Side-chain swaps in a nanobody designed against LtrA

The target was the bacterial group II intron-encoded protein LtrA, represented by this segment: MATNETEKVRQLQRSLYRKAKQEPQTKFYSLYDKLCREDVLWEAWRQVRLNQGAPGIDGVSIREIEENGQAVTLIQQLQAQLRKQTYHFDAVRRVDIPKPQGGTRPLGIATVKDRIVQTAMKLVLEPIGSPGIIMQQQEKNASR

The starting nanobody was: EVQLVESGGGLVQAGGSLRLSCVASGITVEDNALAWYRQPPGNERDWVATIWGSLTEYADSVKGRFTVSRDNAKNTLYLQMNSLEPEDTATYYCWDHNNKIWGQGTLVTVSS

Here is the predicted structure of the unmutated complex.
Amino acid sequence: MATNETEKVRQLQRSLYRKAKQEPQTKFYSLYDKLCREDVLWEAWRQVRLNQGAPGIDGVSIREIEENGQAVTLIQQLQAQLRKQTYHFDAVRRVDIPKPQGGTRPLGIATVKDRIVQTAMKLVLEPIGSPGIIMQQQEKNASR
Amino acid sequence: EVQLVESGGGLVQAGGSLRLSCVASGITVEDNALAWYRQPPGNERDWVATIWGSLTEYADSVKGRFTVSRDNAKNTLYLQMNSLEPEDTATYYCWDHNNKIWGQGTLVTVSS
Repeated sequence: MATNETEKVRQLQRSLYRKAKQEPQTKFYSLYDKLCREDVLWEAWRQVRLNQGAPGIDGVSIREIEENGQAVTLIQQLQAQLRKQTYHFDAVRRVDIPKPQGGTRPLGIATVKDRIVQTAMKLVLEPIGSPGIIMQQQEKNASR
Repeated sequence: EVQLVESGGGLVQAGGSLRLSCVASGITVEDNALAWYRQPPGNERDWVATIWGSLTEYADSVKGRFTVSRDNAKNTLYLQMNSLEPEDTATYYCWDHNNKIWGQGTLVTVSS
């Protein structure tokens, strides 16, 4: 079931998509402000939470954030850092994932905070038809 | 009219460095979500790096070797490429998400 934030973000995305498609010469002057919206950051957190995944280099898991009741504080801190343009991504945690045919492939696991910000960027940029931002944590899969 | 003009490509030996420039007009580089892509010969265009506000992100293949930055006074986006490898050979393009505009590209050739 969609939350209030999910519905607001869908409306934003629909509006961005319609404008980009119907007006190909459209300039998007305020995209960064949309990244800083509380509902966008909450929806990004919701998607990160549902996708699960292992902690990144800081060792902070989704479970720890939920169990300690820290999500509100985290979103407020991310919003403040984004508004001030002081947020910076951490290094990913490198792990090797076995291939079915033998050998390994590298996987970069971003911190949960970085995944939220990366997801928020995707939510804003994908509807306008740009090449998407590639999220290097890639495998939010069952690795946790 | 929005234009993005890349420059700084050329021939470089493996292990060397280059800095690419993308001079913008009709936009303010500080305000926009900007990116570098590259197209290796005979291949599709691949994402390299993004800069948006203070956020910089890189493809795994270039992380630690490439740095995206901008000079707001010159309205220019940069890509500093260090420790170049032959696999970095490609035409490099800048992209403006806000206006959905590509530059013309600049060719980088990395020789062994």

In the starting model, the binder's CDR2 loop set Trp52 and Leu55 against a largely hydrophobic target surface that included Leu35, Phe89, Met121 and Leu125. CDR3 reached from there to the target loop carrying Lys27 and Phe28. Residues are numbered sequentially along each chain, with no antibody numbering scheme. Every structure and binding outcome here came from computation rather than experiment. Each variant was compared with the baseline, the best design up to that point.

The first variant put alanine in place of Gly53 and glycine in place of Asn98. Gly53 had grazed target Tyr32 and Gln85, while Asn98 had touched target Leu31 and hydrogen-bonded twice to the Phe28 backbone. The predicted effect was negative. Ala53 packed more closely, but Gly98 kept only the bond between backbones, so losing the asparagine side chain was the likelier cost.

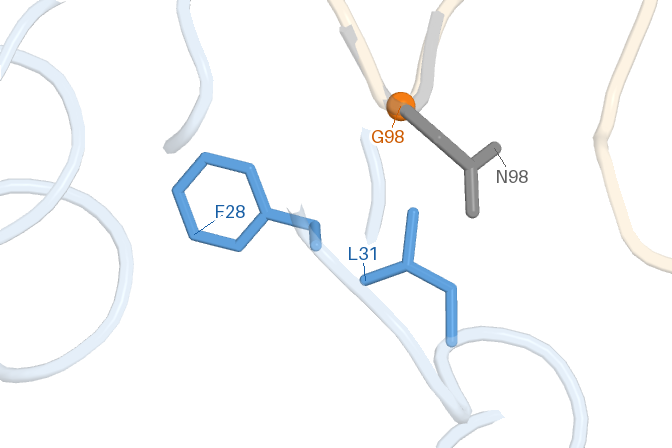
Glycine (orange) in place of binder Asn98 (gray), with target Phe28 and Leu31 in blue. Dashes in these pictures mark polar contacts in a single prediction; the description keeps to bonds found in a majority of the models.

Next came leucine in place of Gly26, which had no steady contact, and methionine in place of Glu57, which had hydrogen-bonded to target Gln118. The predicted effect was positive, and both swaps entered the baseline. Met57 lay against target Phe89, Gln118, Met121 and Met135, while binder Asp31 and Ala33 gained contacts. Leu26 found no steady partner, suggesting that the benefit came from a flexible nonpolar chain at 57, though neither swap was tried alone.

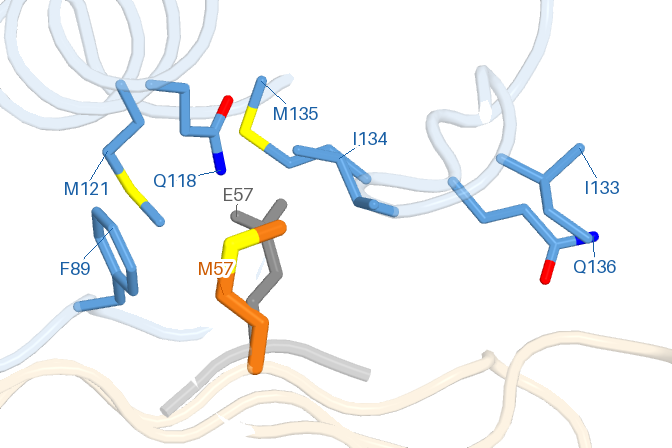
Methionine in place of Glu57, with target Phe89, Gln118, Met121 and Met135.

Phenylalanine then went in place of Leu55, which had nestled among target Leu82, Tyr87, Phe89, Val117 and Met121. This had a negative predicted effect. The ring kept all those neighbours and added Leu35, so the contacts did not explain the loss, although crowding was possible.

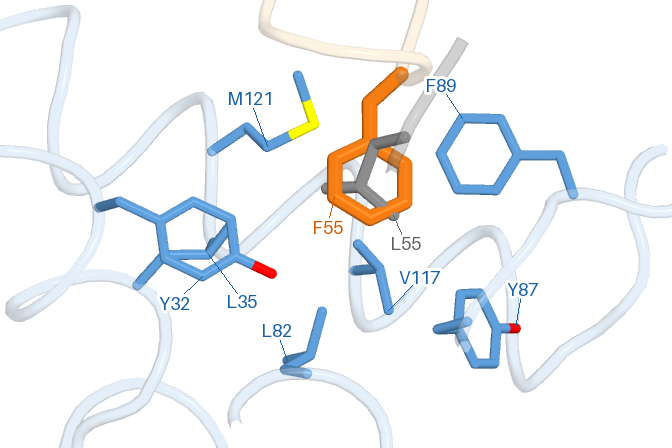
Phenylalanine in place of Leu55, with target Leu35, Leu82, Phe89 and Met121.

Another variant tried arginine in place of Leu55, in that same pocket, and glycine in place of Ala59, which had no lasting contact. The predicted effect was strongly negative. No reliable bound arrangement emerged, plausibly because a long, charged side chain is costly to bury among nonpolar groups.

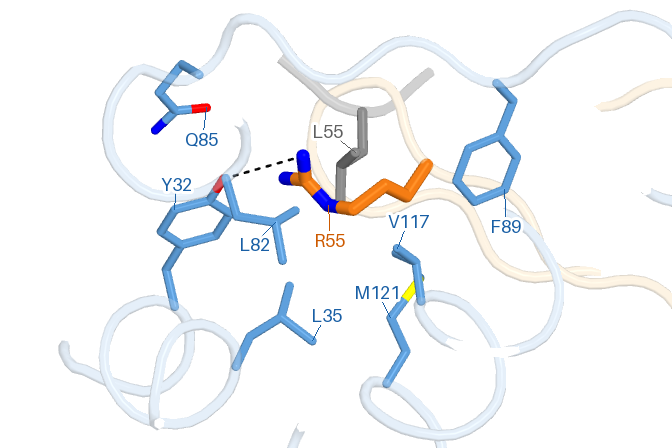
Arginine in place of Leu55, with target Leu82, Phe89, Val117 and Met121.

In CDR3, phenylalanine went in place of His97, which had touched target Leu125 and hydrogen-bonded to Ser130. With a positive predicted effect, the swap joined the baseline. Phe97 rested on target Leu125, Ile128 and Gly129, and binder Lys100 gained a bond to the target Thr26 backbone, though Asp31 lost its bond to target Gln85. Covering this nonpolar helix end was apparently worth more than histidine's hydrogen bond.

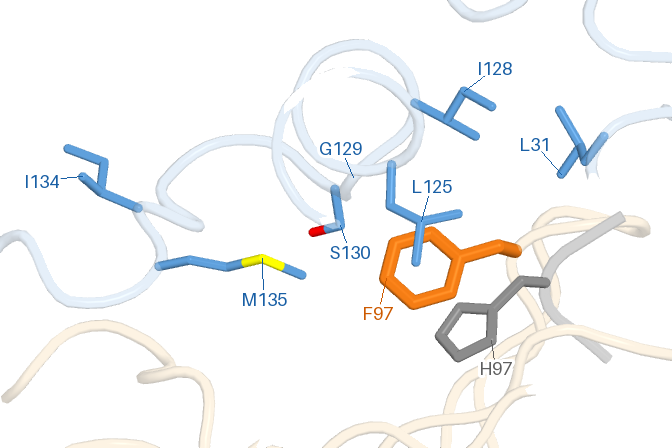
Phenylalanine in place of His97, with target Leu125, Ile128, Gly129 and Ser130.

Leucine was then tried in place of Phe97, against that helix end. The predicted effect was negative. Leu97 still reached target Leu125 and Ile128 but traded Gly129 for Ser130, and binder Met57 lost target Met135. A branched chain probably covered the surface less well than a broad ring.

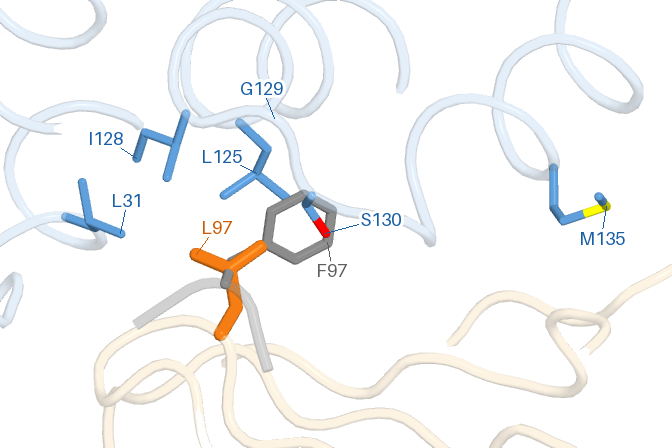
Leucine in place of Phe97, with target Leu125, Ile128, Gly129 and Ser130.

The following variant carried glutamate in place of Thr50 and leucine in place of Asn99. Thr50 had brushed target Met121, Leu125 and Met135, and Asn99 had brushed target Lys27. The predicted effect was neutral, so the baseline stood. The binder shifted, with Glu50 meeting Met121 and Leu99 making packing and backbone contacts with Lys27. Contacts lost by binder Met57 and Trp102 may have offset these gains.

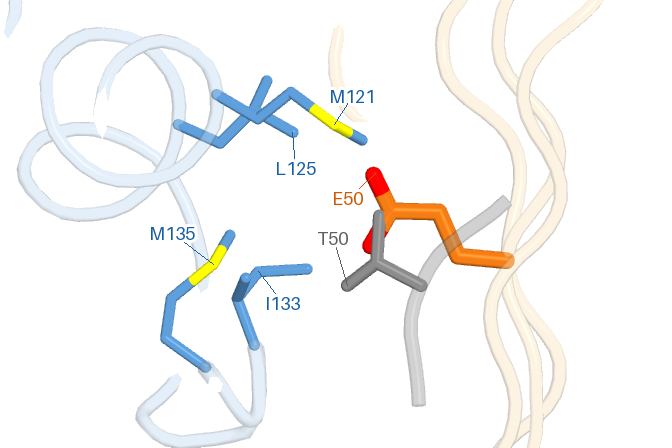
Glutamate in place of Thr50, with target Met121, Leu125 and Met135.

Alanine next went in place of both the pocket residue Leu55 and Thr56, which had skimmed target Phe89. The predicted effect was negligible, and neither swap was kept. Ala55 reached only target Phe89 and Met121, while Ala56 still skimmed Phe89. Filling this pocket seemed to matter less than leucine's many contacts implied.

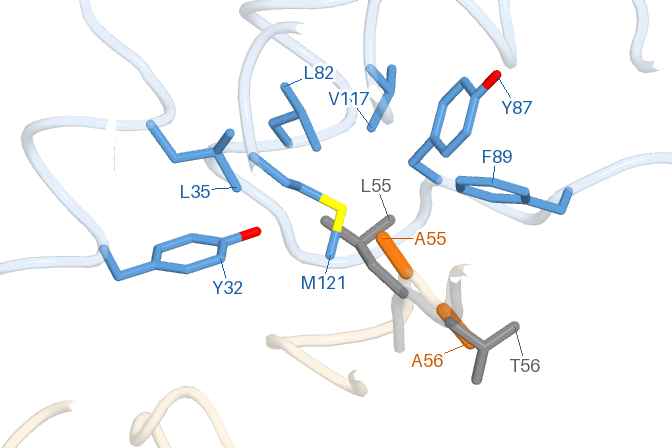
Alanines in place of Leu55 and Thr56, with target Leu82, Tyr87, Phe89 and Met121.

At the same two positions beside target Phe89, glutamate went in place of Leu55 and phenylalanine in place of Thr56. Here the predicted effect was negative. Phe56 leaned on Phe89, but Glu55 missed target Leu82 and Val117, and binder Ser54 lost its bond to the target Tyr87 backbone. Since alanine had been tolerated, buried charge was a likelier cause than reduced packing.

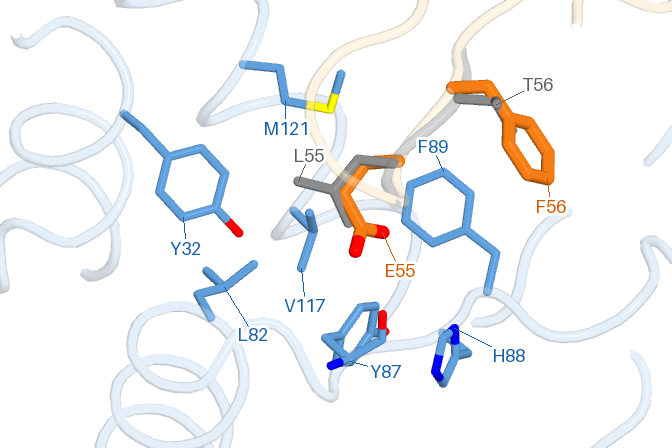
Glutamate in place of Leu55 and phenylalanine in place of Thr56, with target Tyr87, Phe89 and Met121.

Valine was tried in place of Phe97, whose ring had covered target Leu125, Ile128 and Gly129. A negative predicted effect followed. Val97 made only glancing contacts, and binder Lys100 stopped packing against target Ala20 and Phe28. Valine was presumably too short to cover the helix.

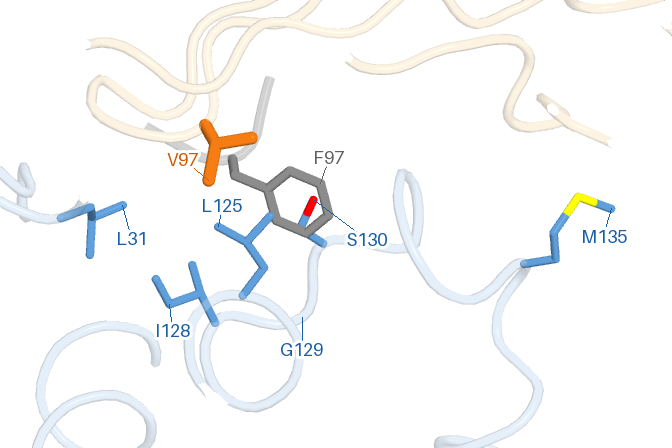
Valine in place of Phe97, with target Leu125, Ile128 and Gly129.

Then came tryptophan in place of Asn99 and histidine in place of Lys100. Asn99 had lightly touched target Lys27, whereas Lys100 had lain against target Ala20 and Phe28 and hydrogen-bonded to the backbones of Ala20, Glu23 and Thr26. The predicted effect was sharply negative. Trp99 found no steady partner, His100 kept only Phe28, and the binder moved, costing Leu55 and Met57 some contacts. The bulky pair may have disturbed how the whole binder sat.

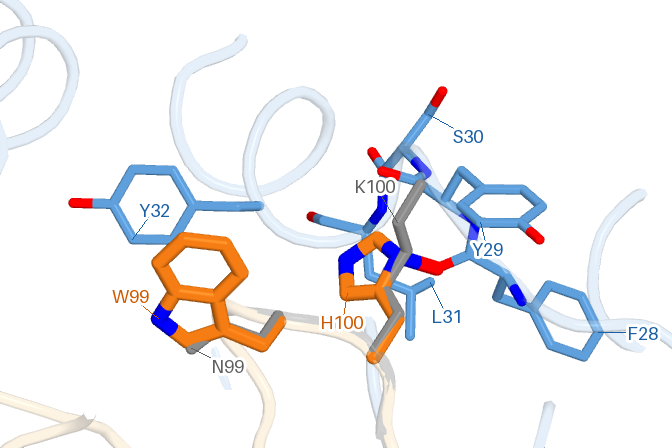
Tryptophan in place of Asn99 and histidine in place of Lys100, with the old binder laid onto the new pose near target Phe28, Tyr29 and Leu31.

Leucine went in place of both Phe97, on the target helix end, and Asn98, bonded to the target Phe28 backbone. The pair had a large negative predicted effect. Leu97 kept only target Leu125, and Leu98 touched Phe28 and Leu31 but made neither hydrogen bond. Leu97 alone had cost less, which pointed to Asn98 as an anchor for the loop.

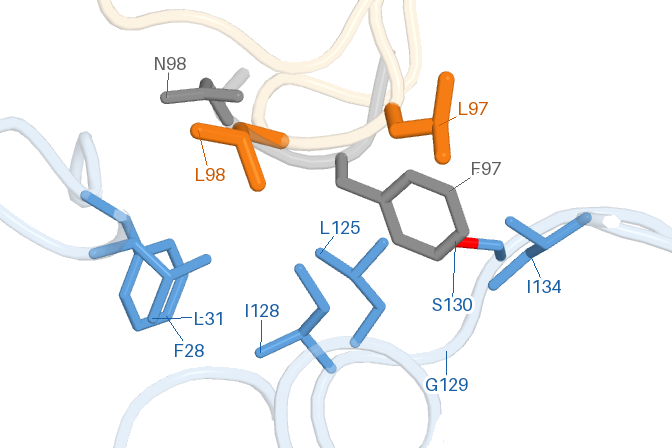
Leucines in place of Phe97 and Asn98, with target Phe28, Leu31, Leu125 and Ile128.

Another variant combined isoleucine in place of Ala33, which had rested on target Leu125, with glycine in place of Lys100, which had gripped the target backbone near Thr26. The predicted effect was strongly negative. Both new residues made only faint contacts, the binder shifted, and its Ser54 and Leu55 lost target Tyr87. Added bulk at 33, a looser loop at 100, or both could have been responsible.

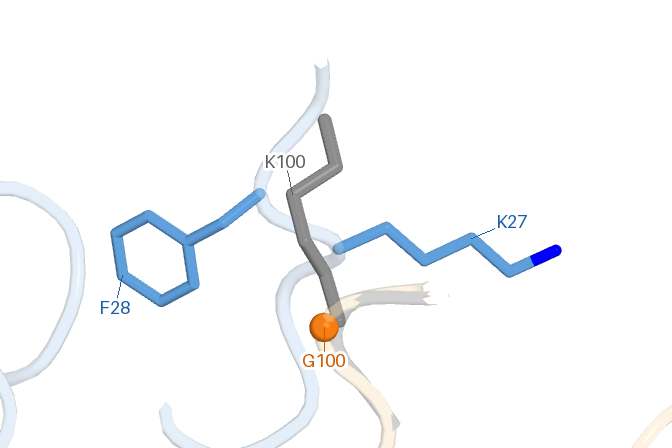
Glycine in place of Lys100, with the old binder laid onto the new pose near target Lys27 and Phe28.

Lysine then went in place of the pocket residue Leu55, along with histidine in place of Lys100, beside target Ala20 and Phe28. Together they had a negative predicted effect. Lys55 hydrogen-bonded to target Tyr32, and His100 to the backbones of target Pro24 and Ile128. These bonds may not have repaid placing a charge in the pocket, although histidine could also have contributed.

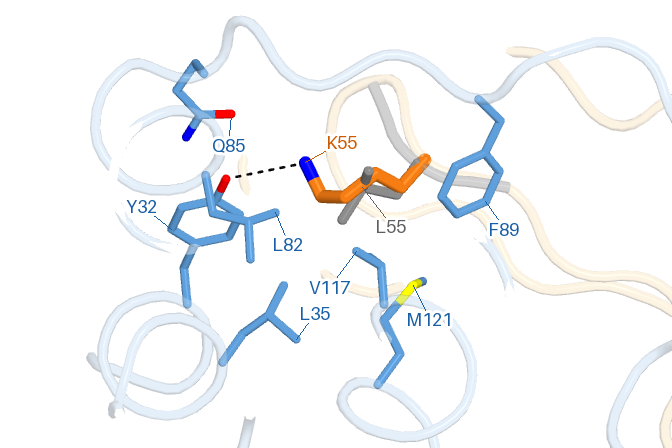
Lysine in place of Leu55, with target Tyr32, Leu35, Leu82 and Phe89.

Serine in place of Thr50, only loosely engaged with the target, came with phenylalanine in place of Met57, which had touched target Gln118, Met121 and Met135. The predicted effect was negative. Ser50 grazed only Met135, while Phe57 kept methionine's partners and added Lys122. The contacts gave no clear explanation, though a rigid ring may have fitted less comfortably.

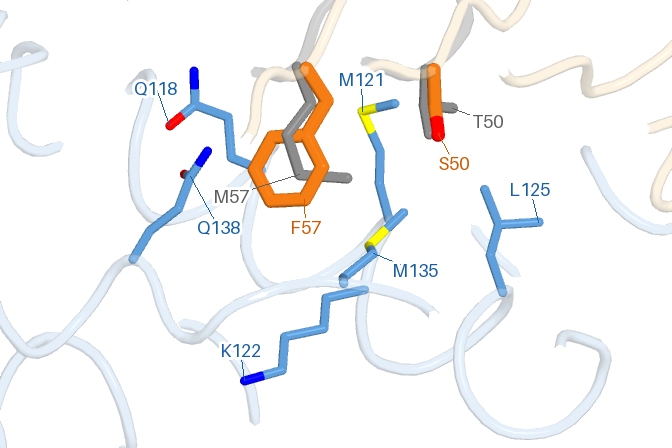
Serine in place of Thr50 and phenylalanine in place of Met57, with target Gln118, Met121, Lys122 and Met135.

Next, phenylalanine went in place of Trp52 and valine in place of Lys100. Trp52 had sat among target Leu31, Tyr32, Leu35, Met121, Val124 and Leu125, and Lys100 had bonded to the target backbone. The predicted effect was positive, and both swaps were carried forward. Phe52 kept every neighbour except Val124, Val100 touched only target Phe28, and binder Trp95 gained target Ile128. The smaller ring may have seated better, but the swaps were not separated. In this combination, lysine's hydrogen bonds appeared dispensable.

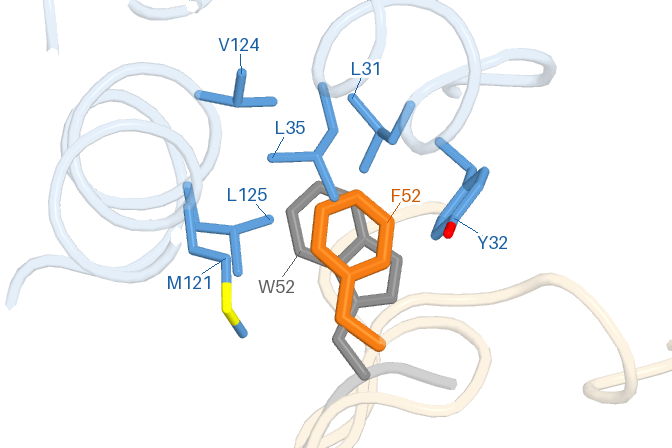
Phenylalanine in place of Trp52, with target Leu31, Tyr32, Leu35, Met121 and Leu125.

Proline in place of Phe52 was paired with alanine in place of Leu55, changing two residues that had packed around target Met121. The predicted effect was heavily negative. The model gave no dependable placement for the binder. Because Ala55 had been tolerated earlier, suspicion fell on proline, which removed the aromatic ring and may have distorted CDR2.

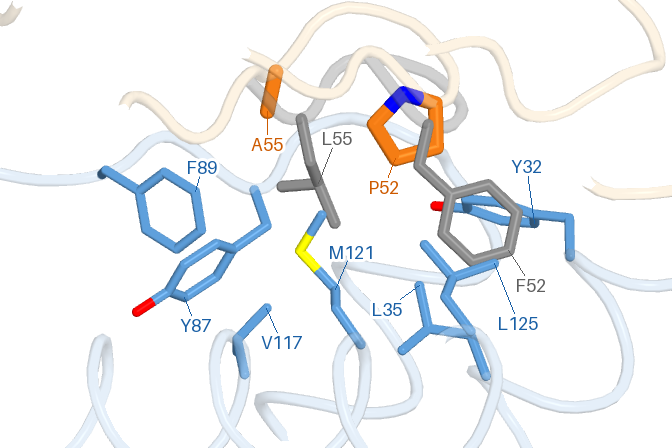
Proline in place of Phe52 and alanine in place of Leu55, with the variant laid onto the earlier pose near target Tyr32, Leu35, Phe89 and Met121.

The best design overall carried Leu26, Phe52, Met57, Phe97 and Val100. Their combined predicted effect relative to the start was strongly positive, and the interface was modelled with confidence. Its sequence was: EVQLVESGGGLVQAGGSLRLSCVASLITVEDNALAWYRQPPGNERDWVATIFGSLTMYADSVKGRFTVSRDNAKNTLYLQMNSLEPEDTATYYCWDFNNVIWGQGTLVTVSS

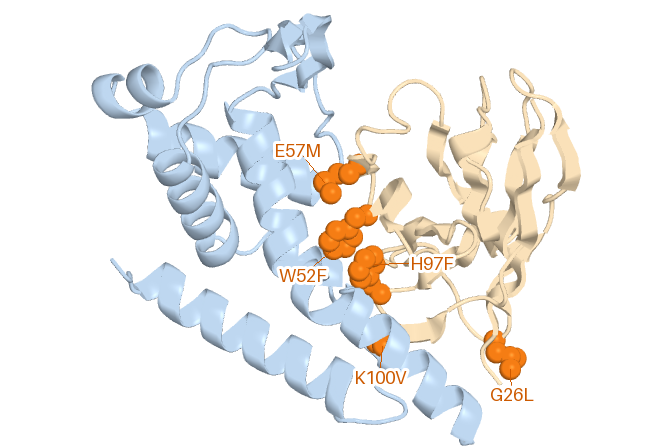
The final complex, with the target pale blue, the binder pale orange and the side chains that differ from the start as orange spheres.

The predictions favored a binder that covered the target's nonpolar helical surface with well-fitted hydrophobic side chains. That meant an aromatic ring at binder position 52 against target Leu31, Tyr32 and Leu35, methionine at 57 beside target Gln118 and Met121, and phenylalanine at 97 over target Leu125 and Ile128, the only gain isolated by a single swap. They also favored keeping binder Asn98 and Ser54, which hydrogen-bonded to the target backbone at Phe28 and Gln85. Position 55 suited leucine and tolerated alanine, while valine sufficed at 100. The predictions argued against charge or an aromatic ring at 55 and smaller aliphatic side chains at 97. On the weaker evidence of paired swaps, they also disfavored bulk at 33, proline at 52, phenylalanine at 57, tryptophan at 99, and glycine or histidine at 100.